# Nanobody edits against a Leptospira ABM domain-containing protein

The target was an ABM domain-containing protein from Leptospira.

Target sequence: MISATFLFKQFASDPVFESLDQSIENFVTNHPEYLGRDQWSNQEKGILAVVYYFKSEKGLEALKDFSDHKTAKLNHAQWYEGYQVIISQVIKSYGNGKLEHVTNRKL

Starting nanobody, numbered sequentially along the chain: QVQLVESGGALVQPGGSLRLSCAASGFTLDDGVMRWYRQAPGKEREWVAGMIAVLNFTSYEDSVKGRFTISRDDARNTVYLQMNSLKPEDTAVYYCNVRLGRDYWGQGTQVTVSS

Computed backbone of the complex, before any changes:
Amino acid sequence: MISATFLFKQFASDPVFESLDQSIENFVTNHPEYLGRDQWSNQEKGILAVVYYFKSEKGLEALKDFSDHKTAKLNHAQWYEGYQVIISQVIKSYGNGKLEHVTNRKL
Amino acid sequence: QVQLVESGGALVQPGGSLRLSCAASGFTLDDGVMRWYRQAPGKEREWVAGMIAVLNFTSYEDSVKGRFTISRDDARNTVYLQMNSLKPEDTAVYYCNVRLGRDYWGQGTQVTVSS
């Protein structure tokens, strides 16, 4: 199981950005390798995090051109102050069972 | 310096068509996010349509989808709003906007839809 974490330091929100973000999310969530996602924010720092989970690196490779190309163009257009992409392998996931998560549903 | 000049506003009958132009200077269209807003009398300014030129991406407010089309002419550095099937509710001053780290606005062009 692979996770891809996208961190964005937002510049400003508007309807055009929200429409683009929804289009990206629809593309990713319809991919055959897609397992689930997390979203959280740090409002004080203006940071949005979106985490996608995939069965394998095939999901990541199929989406690589989309992520790298779109993210670079968006920074050139000055939509973000900054961004970070973190690719990780899920080694272990556990909890007390009161927070459902895609990484634990099939244990 | 960044400047936007809207043109093409007119009086038109319901069901008619009109094309607005936004001539841009001080930047190329690929450098920013181009948007159309409108403000009717006694109402707040509302977003109508937007374009991210570098991505060839467009989006529309629900009430204008299928009737309005945003497009560009890079040779003239101009953005268009093609408005079809116009309704009295579309009566407003139409503003062009670009976001290049901050918002830049044109002076607006009046569109009136009336019989």
């Amino acid at each position: 199981m692979i996770s891809a974490t996208f961190l964005f330091k937002q510049f400003a929100s508007d309807p055009v950005f929200e429409s683009l973000d929804q289009s990206i999310e629809n593309f990713v969530t319809n991919h055959p390798e897609y397992l689930g996602r997390d979203q959280w924010s740090n409002q004080e720092k203006g940071i949005l995090a979106v985490v996608y989970y995939f069965k394998s690196e095939k999901g990541l490779e199929a989406l690589k051109d989309f992520s790298d190309h779109k993210t670079a163009k968006l920074n050139h257009a000055q939509w973000y102050e900054g961004y970070q992409v973190i690719i990780s392998q899920v080694i272990k996931s556990y909890g007390n069972g009161k927070l459902e998560h895609v990484t634990n549903r099939k244990l | 310096q960044v400047q936007l000049v809207e043109s093409g506003g007119a009086l038109v009958q319901p069901g008619g068509s009109l094309r607005l132009s936004c001539a841009a200077s001080g930047f190329t269209l690929d450098d920013g996010v181009m948007r159309w807003y409108r403000q009717a009398p006694g109402k707040e300014r509302e977003w109508v349509a937007g374009m991210i030129a570098v991505l060839n991406f467009t989006s529309y407010e629900d009430s204008v989808k299928g009737r309005f089309t945003i497009s560009r002419d890079d040779a003239r550095n101009t953005v268009y709003l093609q408005m079809n099937s116009l309704k009295p509710e579309d009566t407003a001053v139409y503003y062009c906007n670009v976001r290049l780290g901050r918002d830049y606005w044109g002076q607006g062009t009046q569109v009136t839809v009336s019989s």

All structures and changes in binding were computed, not measured.

## Trial 1: V33S

The binder's Val33, in CDR1, rested against the target's Val16 and Trp79. With serine there, the nanobody was predicted to bind more weakly, and the starting design remained the running best. No reliable binding arrangement emerged, possibly because this design depended on valine's nonpolar contact.

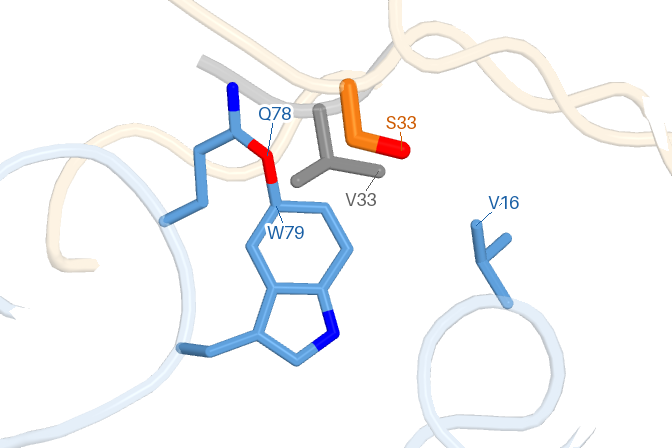
V33S near target Val16, Gln78 and Trp79, with the old side chain gray, the new one orange and target residues blue. In every panel, a dashed line is a polar contact in that particular model; some don't hold up in repeat predictions, and the text doesn't count them.

## Trial 2: L55G

Leu55, in CDR2, lay against the target's Leu20, Lys70 and Lys73. Predicted affinity increased with glycine, making this the running best.

Gly55 only grazed target Thr71, but the nanobody shifted. Its Ile52 traded target Leu20 for Thr71 and Asn75, Val54 moved from target Lys73 to Leu74, and Val33 left target Trp79. Removing the side chain may have let the loop settle more comfortably against this helical surface.

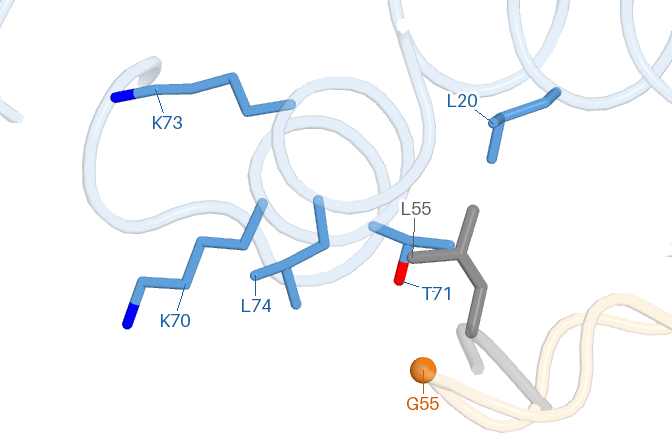
L55G with target Leu20, Lys70, Thr71, Lys73 and Leu74.

## Trial 3: R35F

In CDR1, Arg35 formed a salt bridge with target Asp14 and touched target Val16. Phenylalanine was expected to enhance affinity and was carried forward.

The ring met both residues, while the binder's Arg99 regained its original salt bridge to Asp14. Val33 reached target Gln78, and framework Trp47 lost target Val16. A nonpolar ring probably suited Val16 better, with Arg99 available to balance the aspartate's charge.

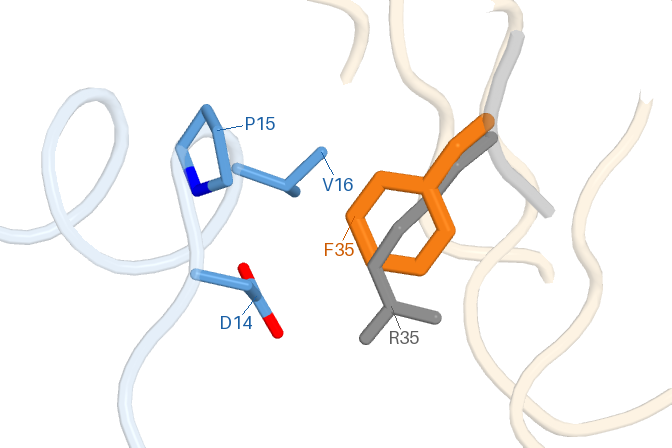
R35F with target Asp14, Pro15 and Val16.

## Trial 4: G32D/M34Y/F57R

In CDR1, Gly32 brushed target Gln78 and Met34 brushed target Val16. Phe57, in CDR2, sat against the target's Val16, Ser19, Leu20 and Asp68. The triple variant was expected to be a much weaker binder and was dropped.

It had no dependable docked structure. Placing a charge beside Val16 and Leu20 may have been costly, but the edits could not be judged separately.

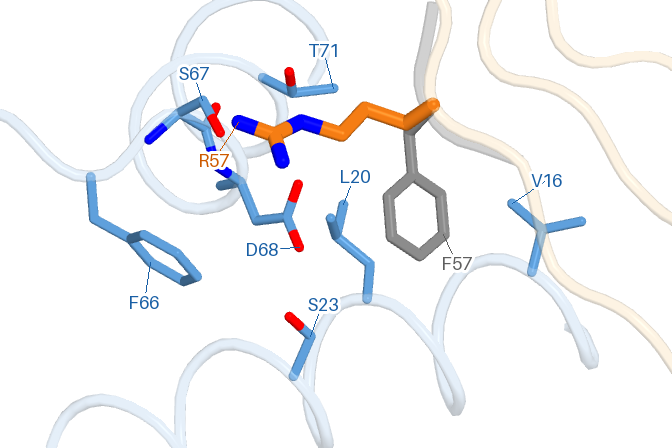
F57R laid onto the earlier design's pose, with target Val16, Leu20, Ser23, Phe66, Ser67, Asp68 and Thr71.

## Trial 5: M34L

Met34 made only marginal contact with target Val16. Leucine was predicted to be harmless but no real improvement, so the running best kept methionine.

Leu34 had no persistent target contact, although the binder's Trp47 regained Val16 and Ile52 regained Leu20. Exchanging similar hydrophobic residues at the margin of the interface apparently mattered little here.

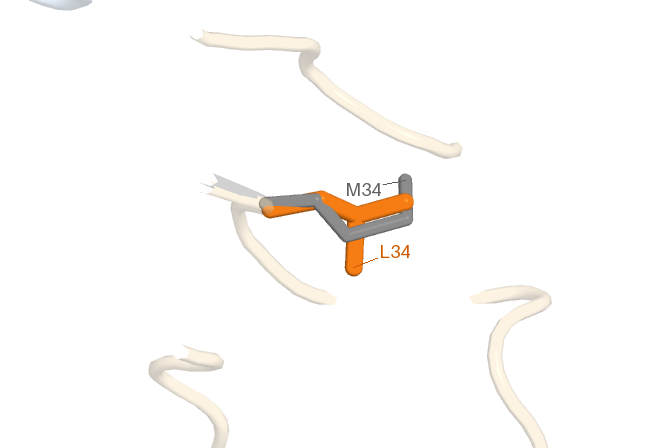
M34L, with no target residue close enough to draw.

## Trial 6: F57E

The binder's Phe57 covered target Val16 and Leu20, alongside Ser19 and Asp68. Predicted affinity fell sharply with glutamate, and the edit was discarded.

The complex could not be modelled with confidence. A carboxylate would plausibly cover the hydrophobic patch poorly and repel Asp68.

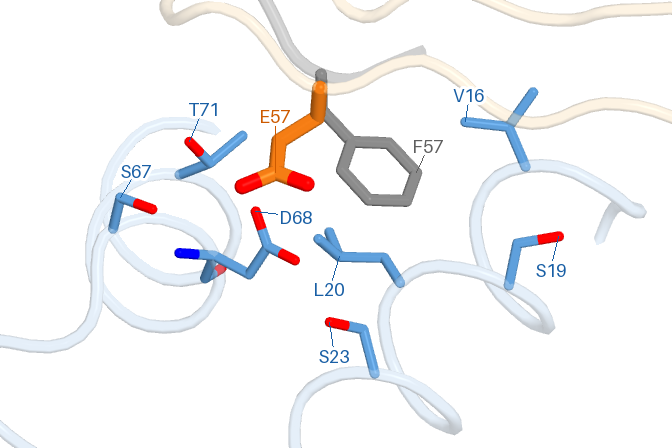
F57E laid onto the earlier design's pose, with target Val16, Ser19, Leu20, Ser23, Ser67, Asp68 and Thr71.

## Trial 7: F57L

Leucine replaced the same ring over target Val16 and Leu20. This variant was predicted to bind far more weakly, so Phe57 stayed.

No trustworthy placement was found. Hydrophobicity alone seemed insufficient, perhaps because a smaller, branched side chain could not match the ring's reach and flat face.

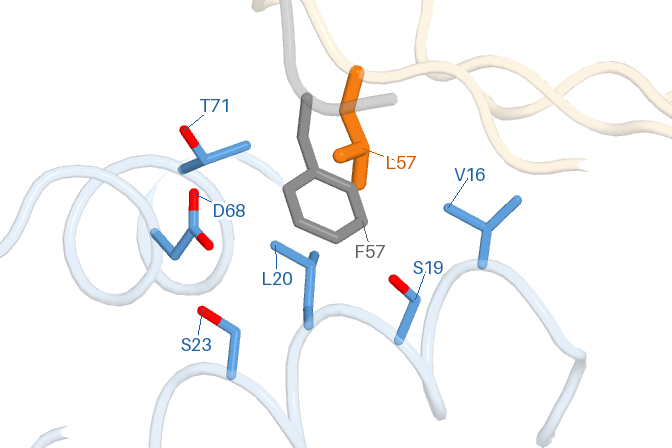
F57L with target Val16, Ser19, Leu20, Ser23, Asp68 and Thr71.

## Trial 8: S59Y

Ser59, in CDR2, lightly touched the target's Pro15, Val16 and Ser19. Tyrosine was predicted to be very harmful and was not kept.

The nanobody's position became uncertain. There may have been too little room for a ring so near this helix.

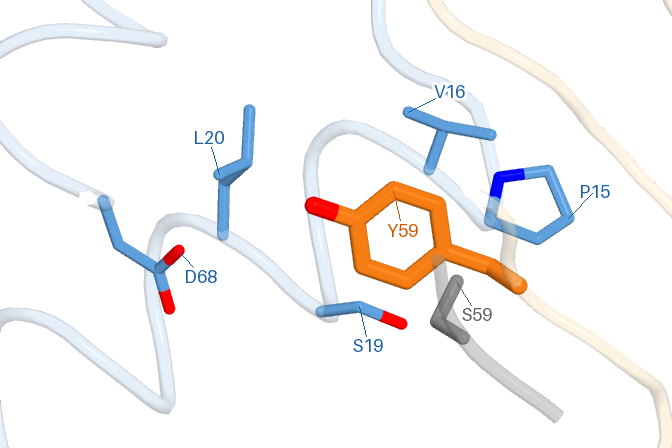
S59Y with target Pro15, Val16, Ser19, Leu20 and Asp68.

## Trial 9: G55S

The binder's Gly55 skimmed target Thr71. Serine was expected to reduce affinity greatly, leaving the running best unchanged.

Ser55 met Thr71 and hydrogen-bonded to target Asn75. Elsewhere, the binder gained a backbone hydrogen bond between Asp31 and target Gln78, a hydrogen bond from Ser59 to target Ser19, and contact between Phe57 and Thr71. However, Ile52 lost Thr71 and Asn75, and Val54 lost target Leu74. Even a small side chain seemed to unseat the loop, at a cost the new bonds did not repay.

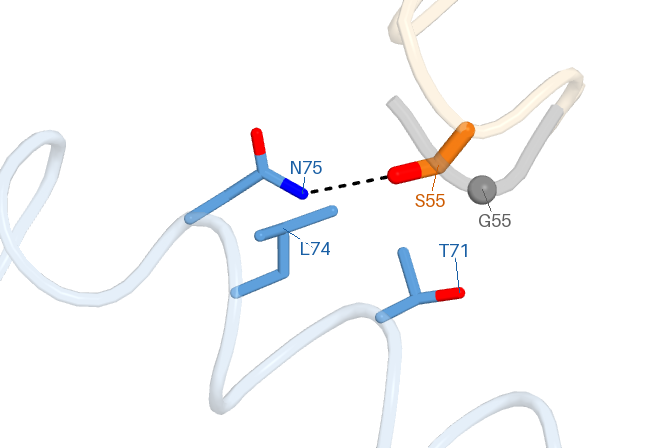
G55S with target Thr71, Leu74 and Asn75.

## Trial 10: G32S/I52P/F57W

Gly32 grazed target Gln78, Ile52 in CDR2 contacted target Val16, Thr71, Asn75 and Trp79, and Phe57 covered the Val16 and Leu20 patch. Together, the edits were predicted to weaken binding severely and were set aside.

No convincing complex formed. Proline could have distorted the loop, or tryptophan could have crowded the patch, but neither was tested alone.

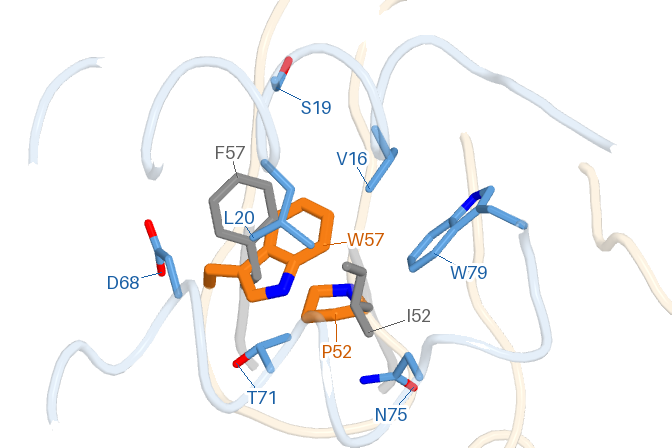
F57W and I52P laid onto the earlier design's pose, with target Val16, Ser19, Leu20, Asp68, Thr71, Asn75 and Trp79.

## Trial 11: F35Y

The binder's Phe35 lay against target Asp14 and Val16. Adding a hydroxyl decreased predicted affinity substantially, so phenylalanine was retained.

Tyr35 kept both contacts and hydrogen-bonded to Asp14, while Trp47 regained Val16. These contacts did not explain the decline. One possibility was that burying a polar group here cost more than its bond returned.

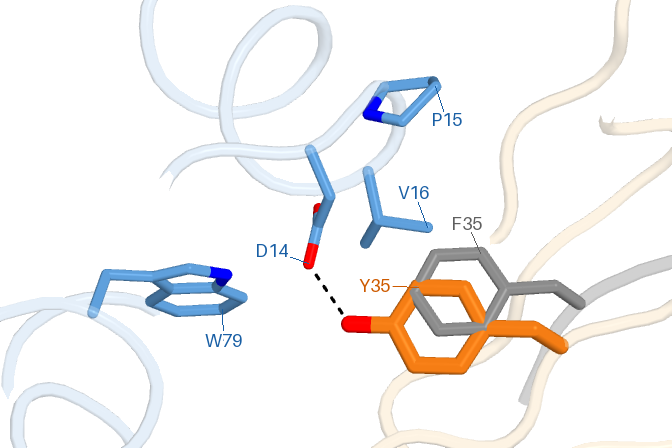
F35Y with target Asp14, Pro15, Val16 and Trp79.

## Trial 12: L29S/V33S/A53V

Neither Leu29 in CDR1 nor Ala53 in CDR2 consistently touched the target, whereas Val33 contacted its Val16, Gln78 and Trp79. The combination was predicted to bind more tightly and became the running best.

Ser33 hydrogen-bonded to Gln78, while Ser29 and Val53 stayed off the interface. The binder's Trp47 regained target Val16, Ile52 regained Leu20, and Ser59 hydrogen-bonded to Ser19. V33S alone had been predicted to harm the starting design, so the shifted pose or the accompanying edits may have changed its effect. No single edit could be credited.

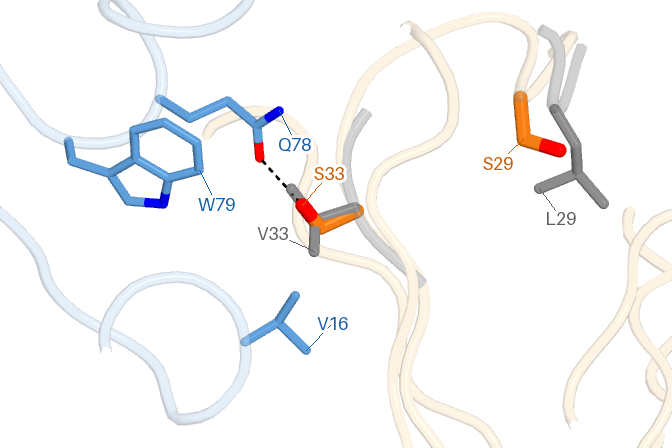
V33S and L29S with target Val16, Gln78 and Trp79.

## Trial 13: G55R

Gly55 still had just a glancing contact with target Thr71. Arginine was expected to make a far weaker binder, and glycine stayed.

No reliable arrangement was obtained. As with leucine and serine, a side chain here probably obstructed the loop's close approach.

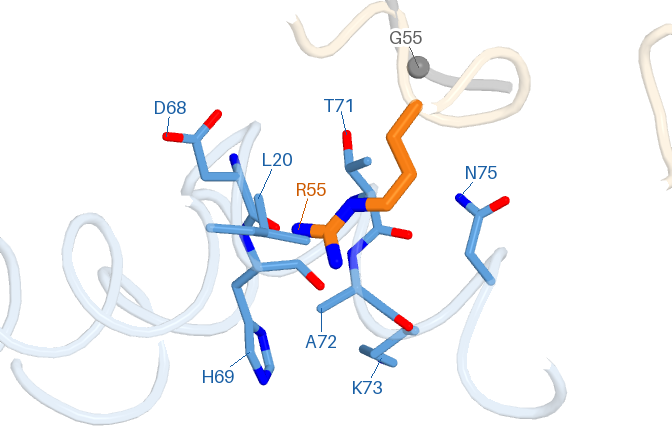
G55R laid onto the earlier design's pose, with target Leu20, Asp68, His69, Thr71, Ala72, Lys73 and Asn75.

## Trial 14: M34L

By now, the binder's Met34 had no lasting target contact. On this background leucine was predicted to be helpful, and it joined the running best.

Leu34 also stayed off the target, and Ile52 lost target Thr71, so the contacts did not account for the gain. Leucine may have supported the altered CDR1 from within the nanobody.

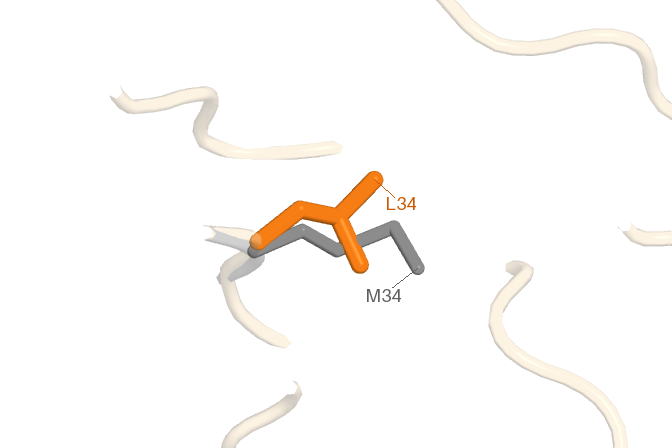
M34L, with no target residue near enough to show.

## Trial 15: F57Y

Phe57 continued to contact the target's Val16, Ser19, Leu20 and Asp68. Tyrosine left predicted affinity about the same and was not adopted.

Tyr57 preserved those contacts and added hydrogen bonds to Ser19 and to the backbone of Ser19 and Leu20. The shared ring likely did the important work, with the new bonds roughly offsetting the hydroxyl's loss of water.

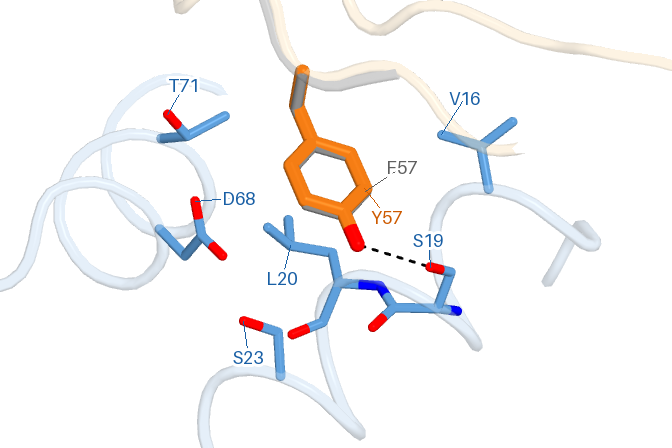
F57Y with target Val16, Ser19, Leu20, Ser23, Asp68 and Thr71.

## Trial 16: G55Y/F57L/R99T

Gly55 bordered target Thr71, Phe57 covered target Val16 and Leu20, and Arg99 in CDR3 formed the salt bridge to target Asp14. Predicted affinity decreased steeply, and the running best stood.

The variant could not be placed confidently. F57L and other replacements of Gly55 had already fared badly, so the cost of losing Arg99 remained unknown.

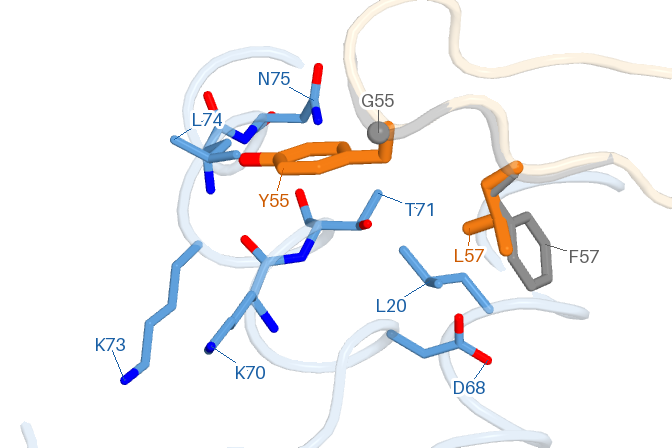
F57L and G55Y laid onto the earlier design's pose, with target Leu20, Asp68, Lys70, Thr71, Lys73, Leu74 and Asn75.

## The final design

The overall best came from trial 14 and carried L29S/V33S/M34L/R35F/A53V/L55G. It had a confidently modelled interface and was predicted to bind far more tightly than the starting nanobody.

Final sequence: QVQLVESGGALVQPGGSLRLSCAASGFTSDDGSLFWYRQAPGKEREWVAGMIVVGNFTSYEDSVKGRFTISRDDARNTVYLQMNSLKPEDTAVYYCNVRLGRDYWGQGTQVTVSS

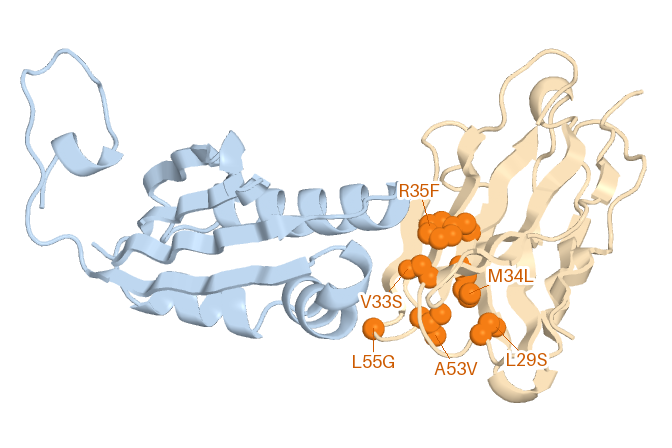
The final complex, with the target pale blue, the binder pale orange and side chains that differ from the start as orange spheres.

## What this target wants

The predictions favored nonpolar coverage of target Val16 and its neighbors. Binder Phe35 met Asp14 and Val16, Trp47 met Pro15 and Val16, and Ile52 spanned Val16, Leu20, Asn75 and Trp79. Position 57, over Val16 and Leu20, did best with phenylalanine or tyrosine. Glycine was preferred at 55, apparently letting Val54 reach target Leu74 and form a backbone hydrogen bond with Asn75.

Polar contacts completed the modelled interface: binder Ser33 with target Gln78, Ser59 with Ser19, and Arg99 with Asp14. Ser33 was favored only in a later, combined variant, and Trp47, Ile52, Val54 and Arg99 were never edited alone.

The predictions argued against side chains at 55, glutamate or leucine at 57, tyrosine at 59, and arginine or tyrosine at 35. Added hydrogen bonds did not by themselves ensure higher predicted affinity.